The starting design is a 119-residue nanobody that sits against a helical surface of a sigma-70 family RNA polymerase sigma factor from Actinomycetes. All structures and binding effects described here are computed by a model rather than measured.

Target sequence: MTLGPRIARGDETALTECYATLGPLVRHHVARLVPGHAVDDVVQVVFLELWRTRRRLDPSRSLTPWVLAIARKRAIDQLRSEARHQRRAVPLEEAGRVPDAAPAVDAACDVRKALAVLPVPQRQAIVLAHFGQLTQREIADRLNIPLGTVKARTTRGLRRMRELL

Starting design: EVQLVESGGGLVQPGRSLTLSCAASGFTFFISVMGWYRQAPGKQRELVAAIGPFTTSYADSVKGRFTISRDNAKNSIYLQMNSLRPEDTALYYCARRGFSGGSYQPDVWGQGTQVTVSS

The predicted pose of the binder on its target:
Amino acid sequence: MTLGPRIARGDETALTECYATLGPLVRHHVARLVPGHAVDDVVQVVFLELWRTRRRLDPSRSLTPWVLAIARKRAIDQLRSEARHQRRAVPLEEAGRVPDAAPAVDAACDVRKALAVLPVPQRQAIVLAHFGQLTQREIADRLNIPLGTVKARTTRGLRRMRELL
Amino acid sequence: EVQLVESGGGLVQPGRSLTLSCAASGFTFFISVMGWYRQAPGKQRELVAAIGPFTTSYADSVKGRFTISRDNAKNSIYLQMNSLRPEDTALYYCARRGFSGGSYQPDVWGQGTQVTVSS
């Protein structure tokens, strides 16, 4: 059973596995939007909200776009909250990207290296889900392959990437 | 009812170690964000260390000396305090942290346990 349906049914172990699998991706997106000191807090709240709203998950749809939508919303909320706190002080112009931070550069490089090691079918499934924001059914339709094949490629690919990172 | 019970405080000499414990009940612990705070005489309560399901963070003054950990089977968090200094003397509180208004803020407190580091 994939992570989405397990989380929807209240499987706590599935949430931990979801964080291990998607956490680095969520962190990557959040780090582009919020100050470095806030990144870990926003990443945490994303997975807490996923858990809190688990009964609204559609088990036939990809979990990743749902998680990234939460991440975008919570990053924006963080920026609004920081702006309100800084009304009394000189505001920082841009608090987003850490341009040369070794962890951020190393993490992006590590992800690209990990993707390059994957077999092409697995890489393709992950890229379409992650960057294309497609559900597993949409990926299956786009690639003209069975849904079960998309699920297997995605699961195997993400597991392999976690081992390499 | 939500409860947080600290233990493990005491009087220790500088350079020694101490482990604080906090037992939690009355809420879903595994997804909680928890923290250790301290309040020295005449000062405001400050965050020492925080732990979520997946991440930890530390105040600069304790990095490298203190380690926060959690045991979800026991609904507990711990603070291992090494190389204690007189400046670490404070009443130490366990807290649950809720996310509100774009940041984590304490929403439940324990009673506190005293740590005294005599010079």

Numbering runs sequentially along each chain and follows no antibody scheme. In the binder's CDR1, Phe30 rests on target Glu12, Leu15 and Trp51, and Ile31 on target Leu48 and Trp51. In CDR2, Phe54 lies against target Leu15, Tyr19 and Phe47, while Pro53 meets target Gln44, which also hydrogen-bonds to the binder's Thr55 and Gly52 backbone. In CDR3, Phe99 contacts target Val45, Tyr104 contacts target Asp41, and the Gly101 backbone hydrogen-bonds to target Ser81. This design is the initial baseline, the running best against which each variant is compared.

The first variant, F54E, puts a carboxylate in place of the ring lying against target Leu15, Tyr19 and Phe47. Checked in silico, it looks like a downgrade. No reliable pose emerges, but burying a charge in this hydrophobic patch is probably costly.

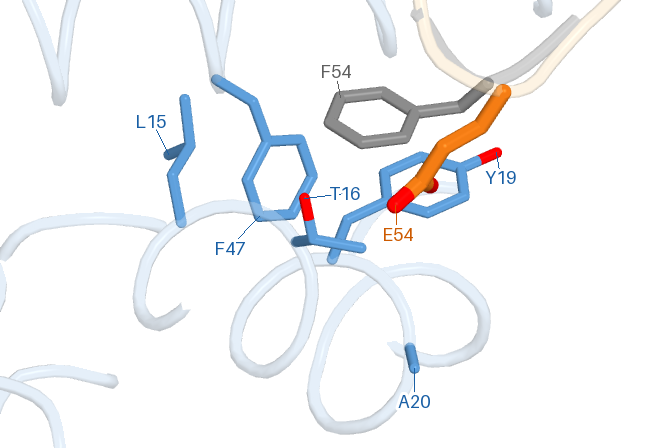
F54E laid onto the baseline pose near target Leu15, Tyr19 and Phe47, with the old side chain gray, the new one orange and target residues blue. Each close-up shows one of several predicted models, with close polar atoms joined by dashes; only those that persist from model to model count as bonds in the text.

F54L offers the same patch a smaller, aliphatic side chain. Given this mutation, the nanobody is predicted to bind worse. Its placement is again uncertain. Hydrophobicity alone seems insufficient, and both results suggest a need for the size or flat face of a ring.

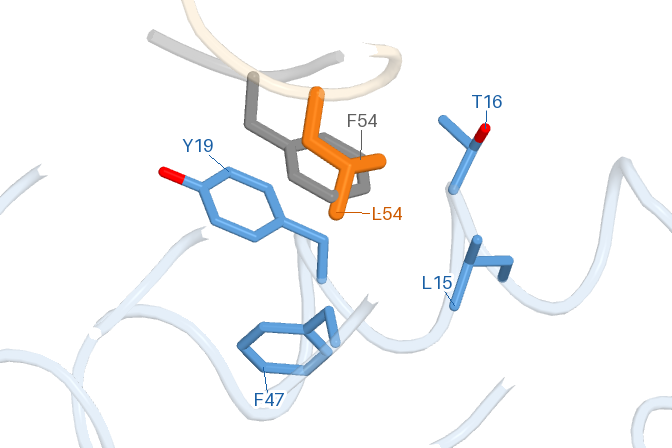
F54L beside target Leu15, Thr16, Tyr19 and Phe47.

G101N adds an amide side chain to the glycine whose backbone bonds to target Ser81. The computed verdict is neutral, and the baseline stands. Asparagine keeps that bond and apparently contributes nothing further.

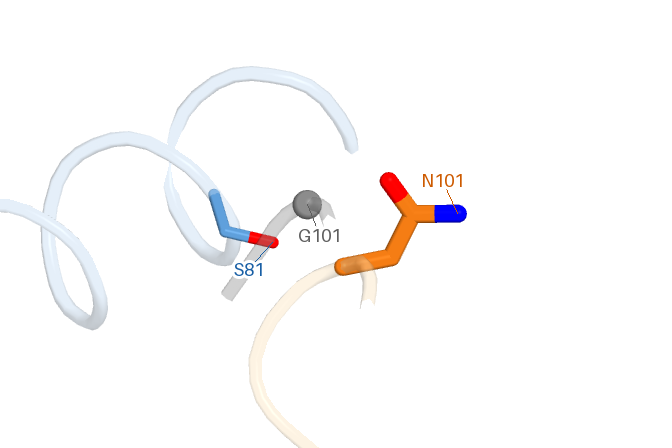
G101N beside target Ser81.

F30E replaces the CDR1 ring that rests on target Glu12, Leu15 and Trp51. In silico, this looks like a weaker binder. The variant has no dependable pose, though glutamate would plausibly forfeit nonpolar contact and repel target Glu12.

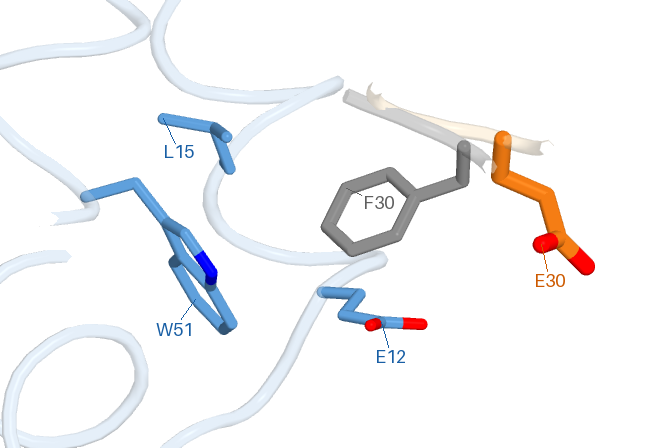
F30E with target Glu12, Leu15 and Trp51.

Y104N exchanges the CDR3 ring against target Asp41 for a short amide. With this change, the nanobody is expected to bind less well. It cannot be placed with confidence, and the loss of a broad packing surface is one possible cause.

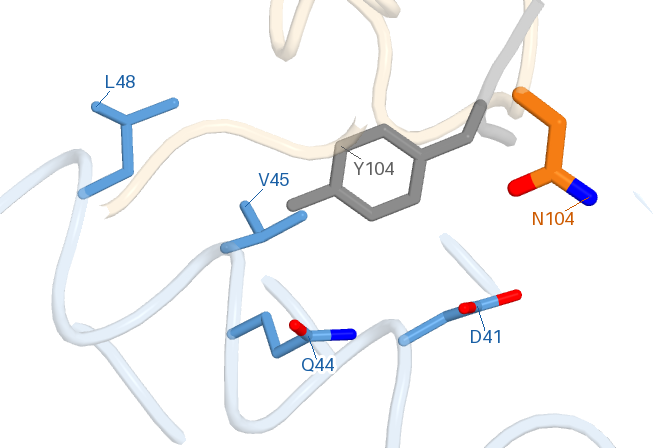
Y104N with target Asp41, Gln44, Val45 and Leu48.

S57K introduces lysine at a CDR2 position that has no consistent target contact. The predicted verdict is a gain, and the mutation enters the baseline. Lys57 only grazes target Asp41, but binder Tyr104 gains a backbone hydrogen bond to that aspartate and contact with target Gln44. Charge attraction may help seat the binder here.

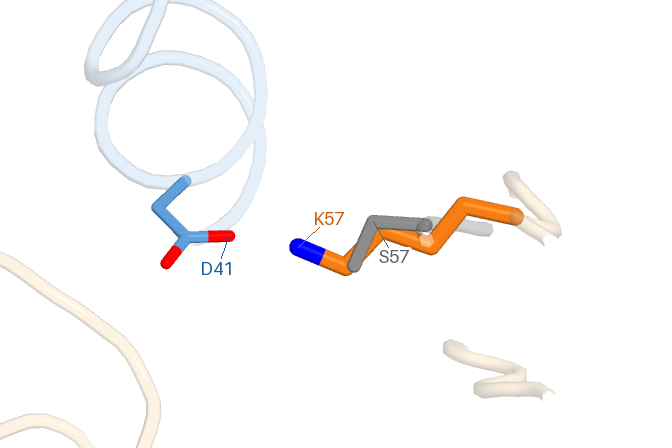
S57K near target Asp41.

Y104K places lysine where tyrosine now bonds through its backbone to target Asp41 and lies against both it and Gln44. Checked computationally, it looks like a downgrade. No trustworthy pose results, and a complementary charge apparently cannot substitute for the ring.

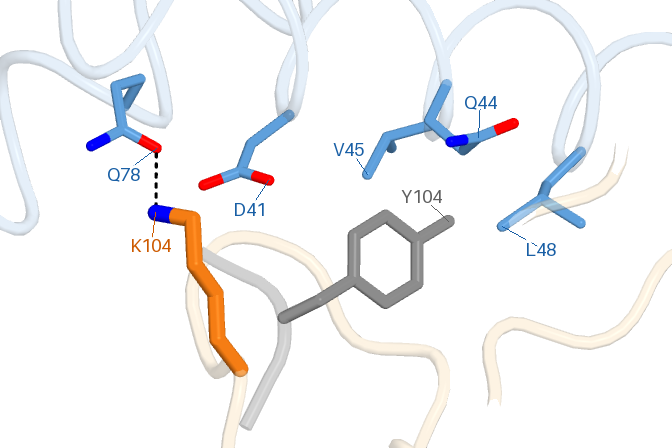
Y104K with target Asp41, Gln44, Val45, Leu48 and Gln78.

G101L puts a branched hydrophobic side chain on the residue bonded to target Ser81. A binder given this mutation is predicted to bind worse. Leu101 meets target Asp77 in a shifted pose, and binder Arg97 forms a salt bridge with target Asp41. However, that aspartate loses its contact with binder Phe99 and its bond to the Tyr104 backbone, which may outweigh the gains.

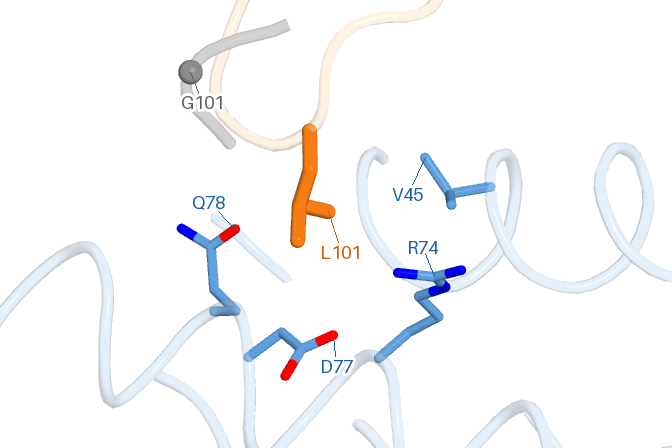
G101L near target Val45, Arg74, Asp77 and Gln78, with the old binder laid onto the new pose.

G101D gives the same glycine, the partner of target Ser81, a short acidic side chain. The modelled verdict is a loss. Asp101 merely brushes target Arg74, Asp77 and Arg84, and the pose moves, with the same exchange of contacts at target Asp41. Since the similarly sized asparagine is tolerated, albeit on the earlier baseline, bulk alone is an unlikely explanation.

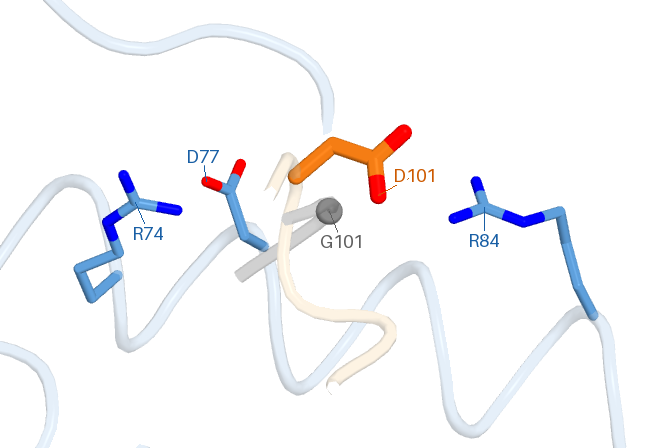
G101D near target Arg74, Asp77 and Arg84, with the old binder laid onto the new pose.

G102P substitutes proline for the neighboring glycine, which lightly touches target Gln78 and Ser81. In silico, it looks like a step down. Proline skims target Ser81 and Arg84 as the binder shifts. Despite new contacts elsewhere, binder Phe54 leaves target Leu15, Phe99 leaves target Asp41, and Gly101 loses its backbone bond. Proline's constrained backbone may distort the loop.

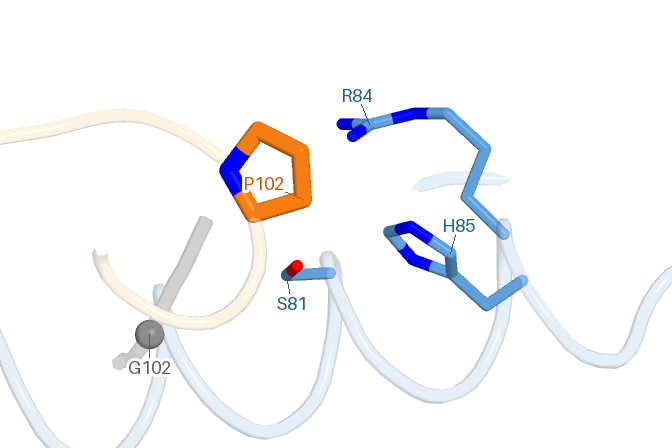
G102P near target Ser81, Arg84 and His85, with the old binder laid onto the new pose.

G101Y installs a phenol ring on the glycine bonded to target Ser81. With it, the nanobody is expected to bind more weakly. Tyr101 keeps that bond, contacts target Val45, Arg74 and Asp77, and hydrogen-bonds to the arginine. Yet the pose shifts, and target Asp41 again loses its Phe99 contact and Tyr104 backbone bond from the binder. All three unfavorable mutations at 101 share these losses, which suggests that they matter more than local gains.

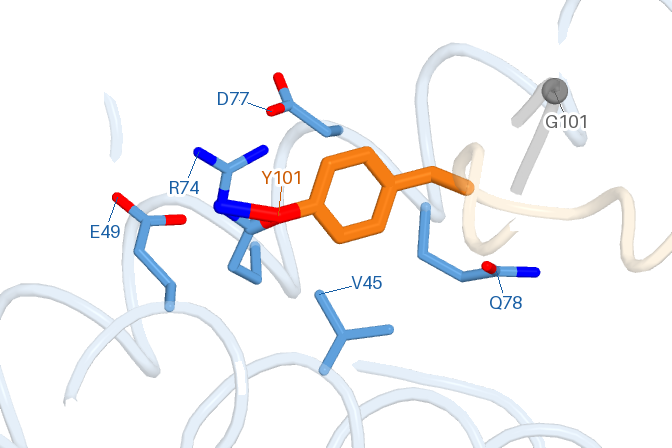
G101Y near target Val45, Arg74 and Asp77, with the old binder laid onto the new pose.

G52T alters a CDR2 glycine that, in the current baseline, only grazes target Gln44. The computed verdict is a gain, and the mutation is carried forward. Threonine both lies against and hydrogen-bonds to that glutamine, while binder Phe54 reaches target Thr16 and Leu48, and Thr55 meets target Tyr19. A closer CDR2 fit seems to compensate for losses elsewhere, including the Gly101 bond to target Ser81.

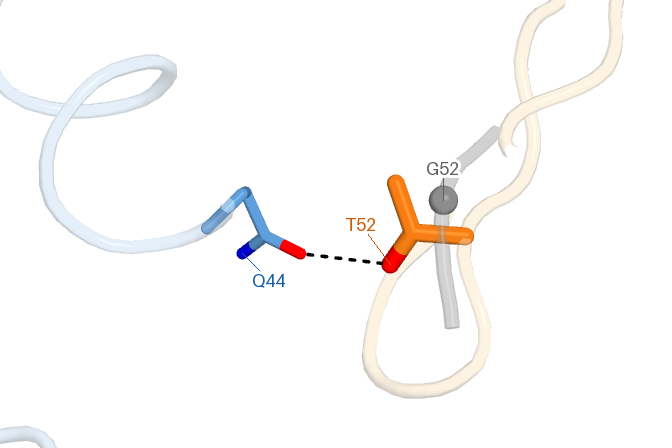
G52T beside target Gln44.

V33I enlarges a CDR1 valine in marginal contact with target Leu48. Checked in silico, it looks like a downgrade. Isoleucine makes fuller contact with the leucine, so the contacts do not explain the result.

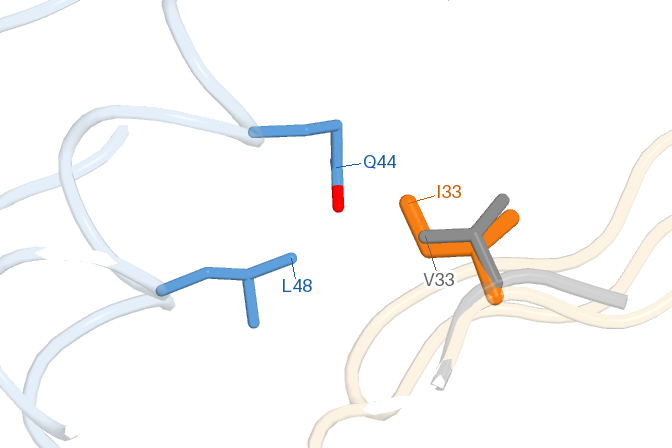
V33I with target Gln44 and Leu48.

G102E adds an acidic side chain to a glycine now brushing target Ala38 and Gln78. Given this mutation, the nanobody is predicted to bind far worse. Glu102 contacts target Ser81 and forms a salt bridge with target Arg84, but the pose moves, separating binder Phe54, Thr55 and Phe99 from target Thr16, Tyr19 and Asp41, respectively. As with proline, the loop may need glycine's small size or backbone freedom.

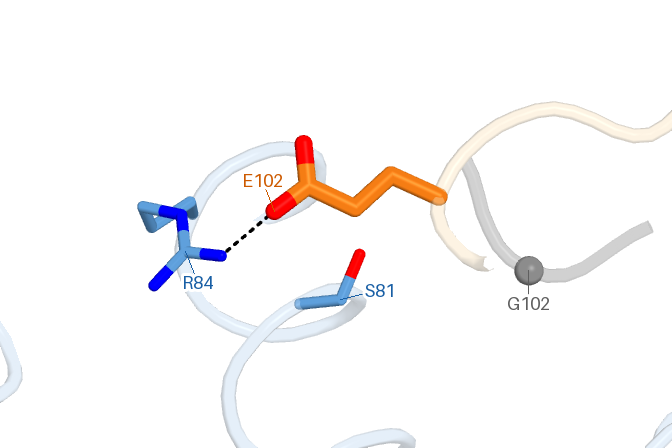
G102E near target Ser81 and Arg84, with the old binder laid onto the new pose.

Y104F removes the hydroxyl from a residue now resting on target Asp41 and Val45, with its backbone bonded to the aspartate. The predicted verdict is a gain, and this variant becomes the baseline. Phe104 retains those interactions and reaches target Leu48, which binder Ile31 relinquishes. Binder Phe54 also meets target Gln44, and the Gly102 backbone bonds to target Gln78. A wholly nonpolar ring probably fits better beside the target's valine and leucine.

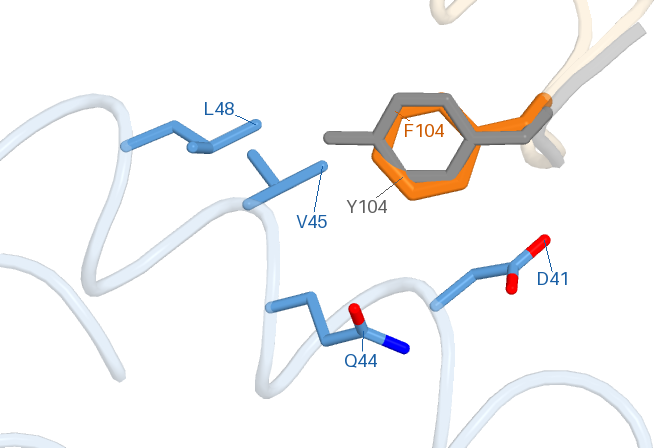
Y104F with target Asp41, Gln44, Val45 and Leu48.

T55S removes a methyl group from a CDR2 threonine that now only skims target Gln44. In silico, it looks like an even trade, and it is not retained. Serine hydrogen-bonds to the glutamine, perhaps merely replacing a bond to water.

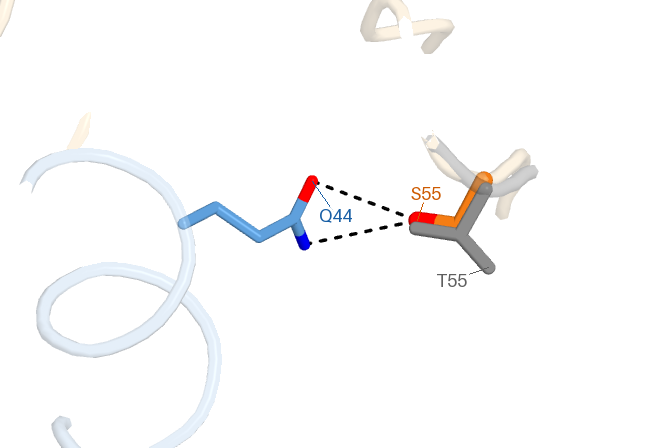
T55S beside target Gln44.

F104L substitutes leucine for the ring spanning target Asp41, Val45 and Leu48. With this mutation, binding is expected to weaken. Leu104 keeps the backbone bond but no longer reaches target Leu48, and binder Phe54, Phe99 and Gly102 each lose an interaction. The smaller side chain appears unable to fill the site.

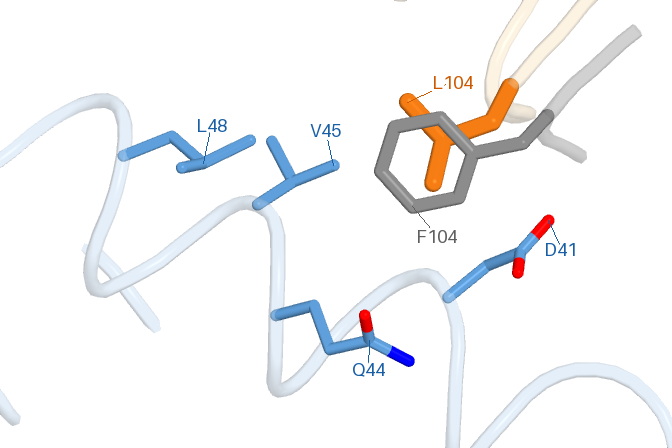
F104L with target Asp41, Gln44, Val45 and Leu48.

F104R replaces the same ring on target Asp41, Val45 and Leu48 with a long cationic side chain. The computed verdict is a large loss. No reliable pose is found. As with lysine, a charge probably suits the nonpolar part of this site poorly, despite the nearby aspartate.

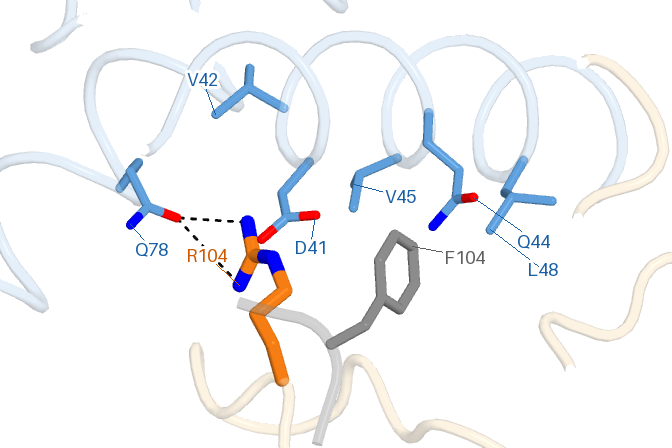
F104R with target Asp41, Val42, Gln44, Val45, Leu48 and Gln78.

The best design of the series carries S57K, G52T and Y104F. It is predicted to bind far better than the starting design, with moderate confidence in the modelled interface.

Final design: EVQLVESGGGLVQPGRSLTLSCAASGFTFFISVMGWYRQAPGKQRELVAAITPFTTKYADSVKGRFTISRDNAKNSIYLQMNSLRPEDTALYYCARRGFSGGSFQPDVWGQGTQVTVSS

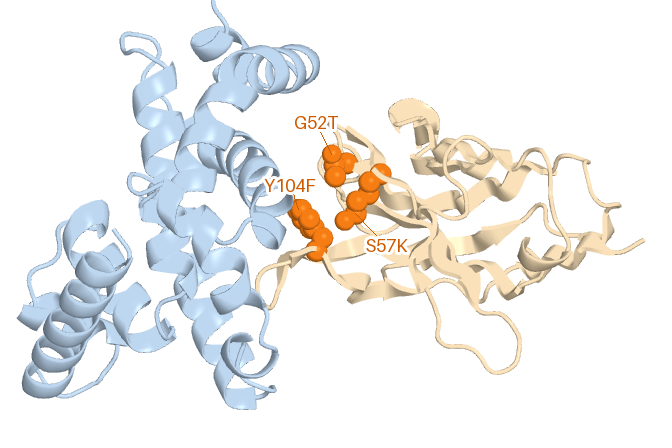
The final complex, with the target pale blue, the binder pale orange and the side chains changed by S57K, G52T and Y104F as orange spheres.

Against this target, the predictions favor an interface carried by aromatic side chains. Binder Phe30 covers target Leu15 and Trp51, supported by Ile31, and Phe54 fills the patch around target Leu15, Tyr19, Phe47 and Leu48. Binder Phe99 and Phe104 cover target Asp41 and Val45, with Phe104 extending to target Leu48. Around this core, the preferred residues are threonine at binder position 52, which both packs and hydrogen-bonds with target Gln44, lysine at 57 near target Asp41, and glycine at 101 and 102, although asparagine appears tolerable at 101.

The predictions disfavor an acidic residue at binder position 30, and the charged, polar or smaller aliphatic replacements tried for the rings at 54 and 104. They also disfavor isoleucine at 33, and side chains at 101 or 102 that make local contacts at the price of shifting the whole binder.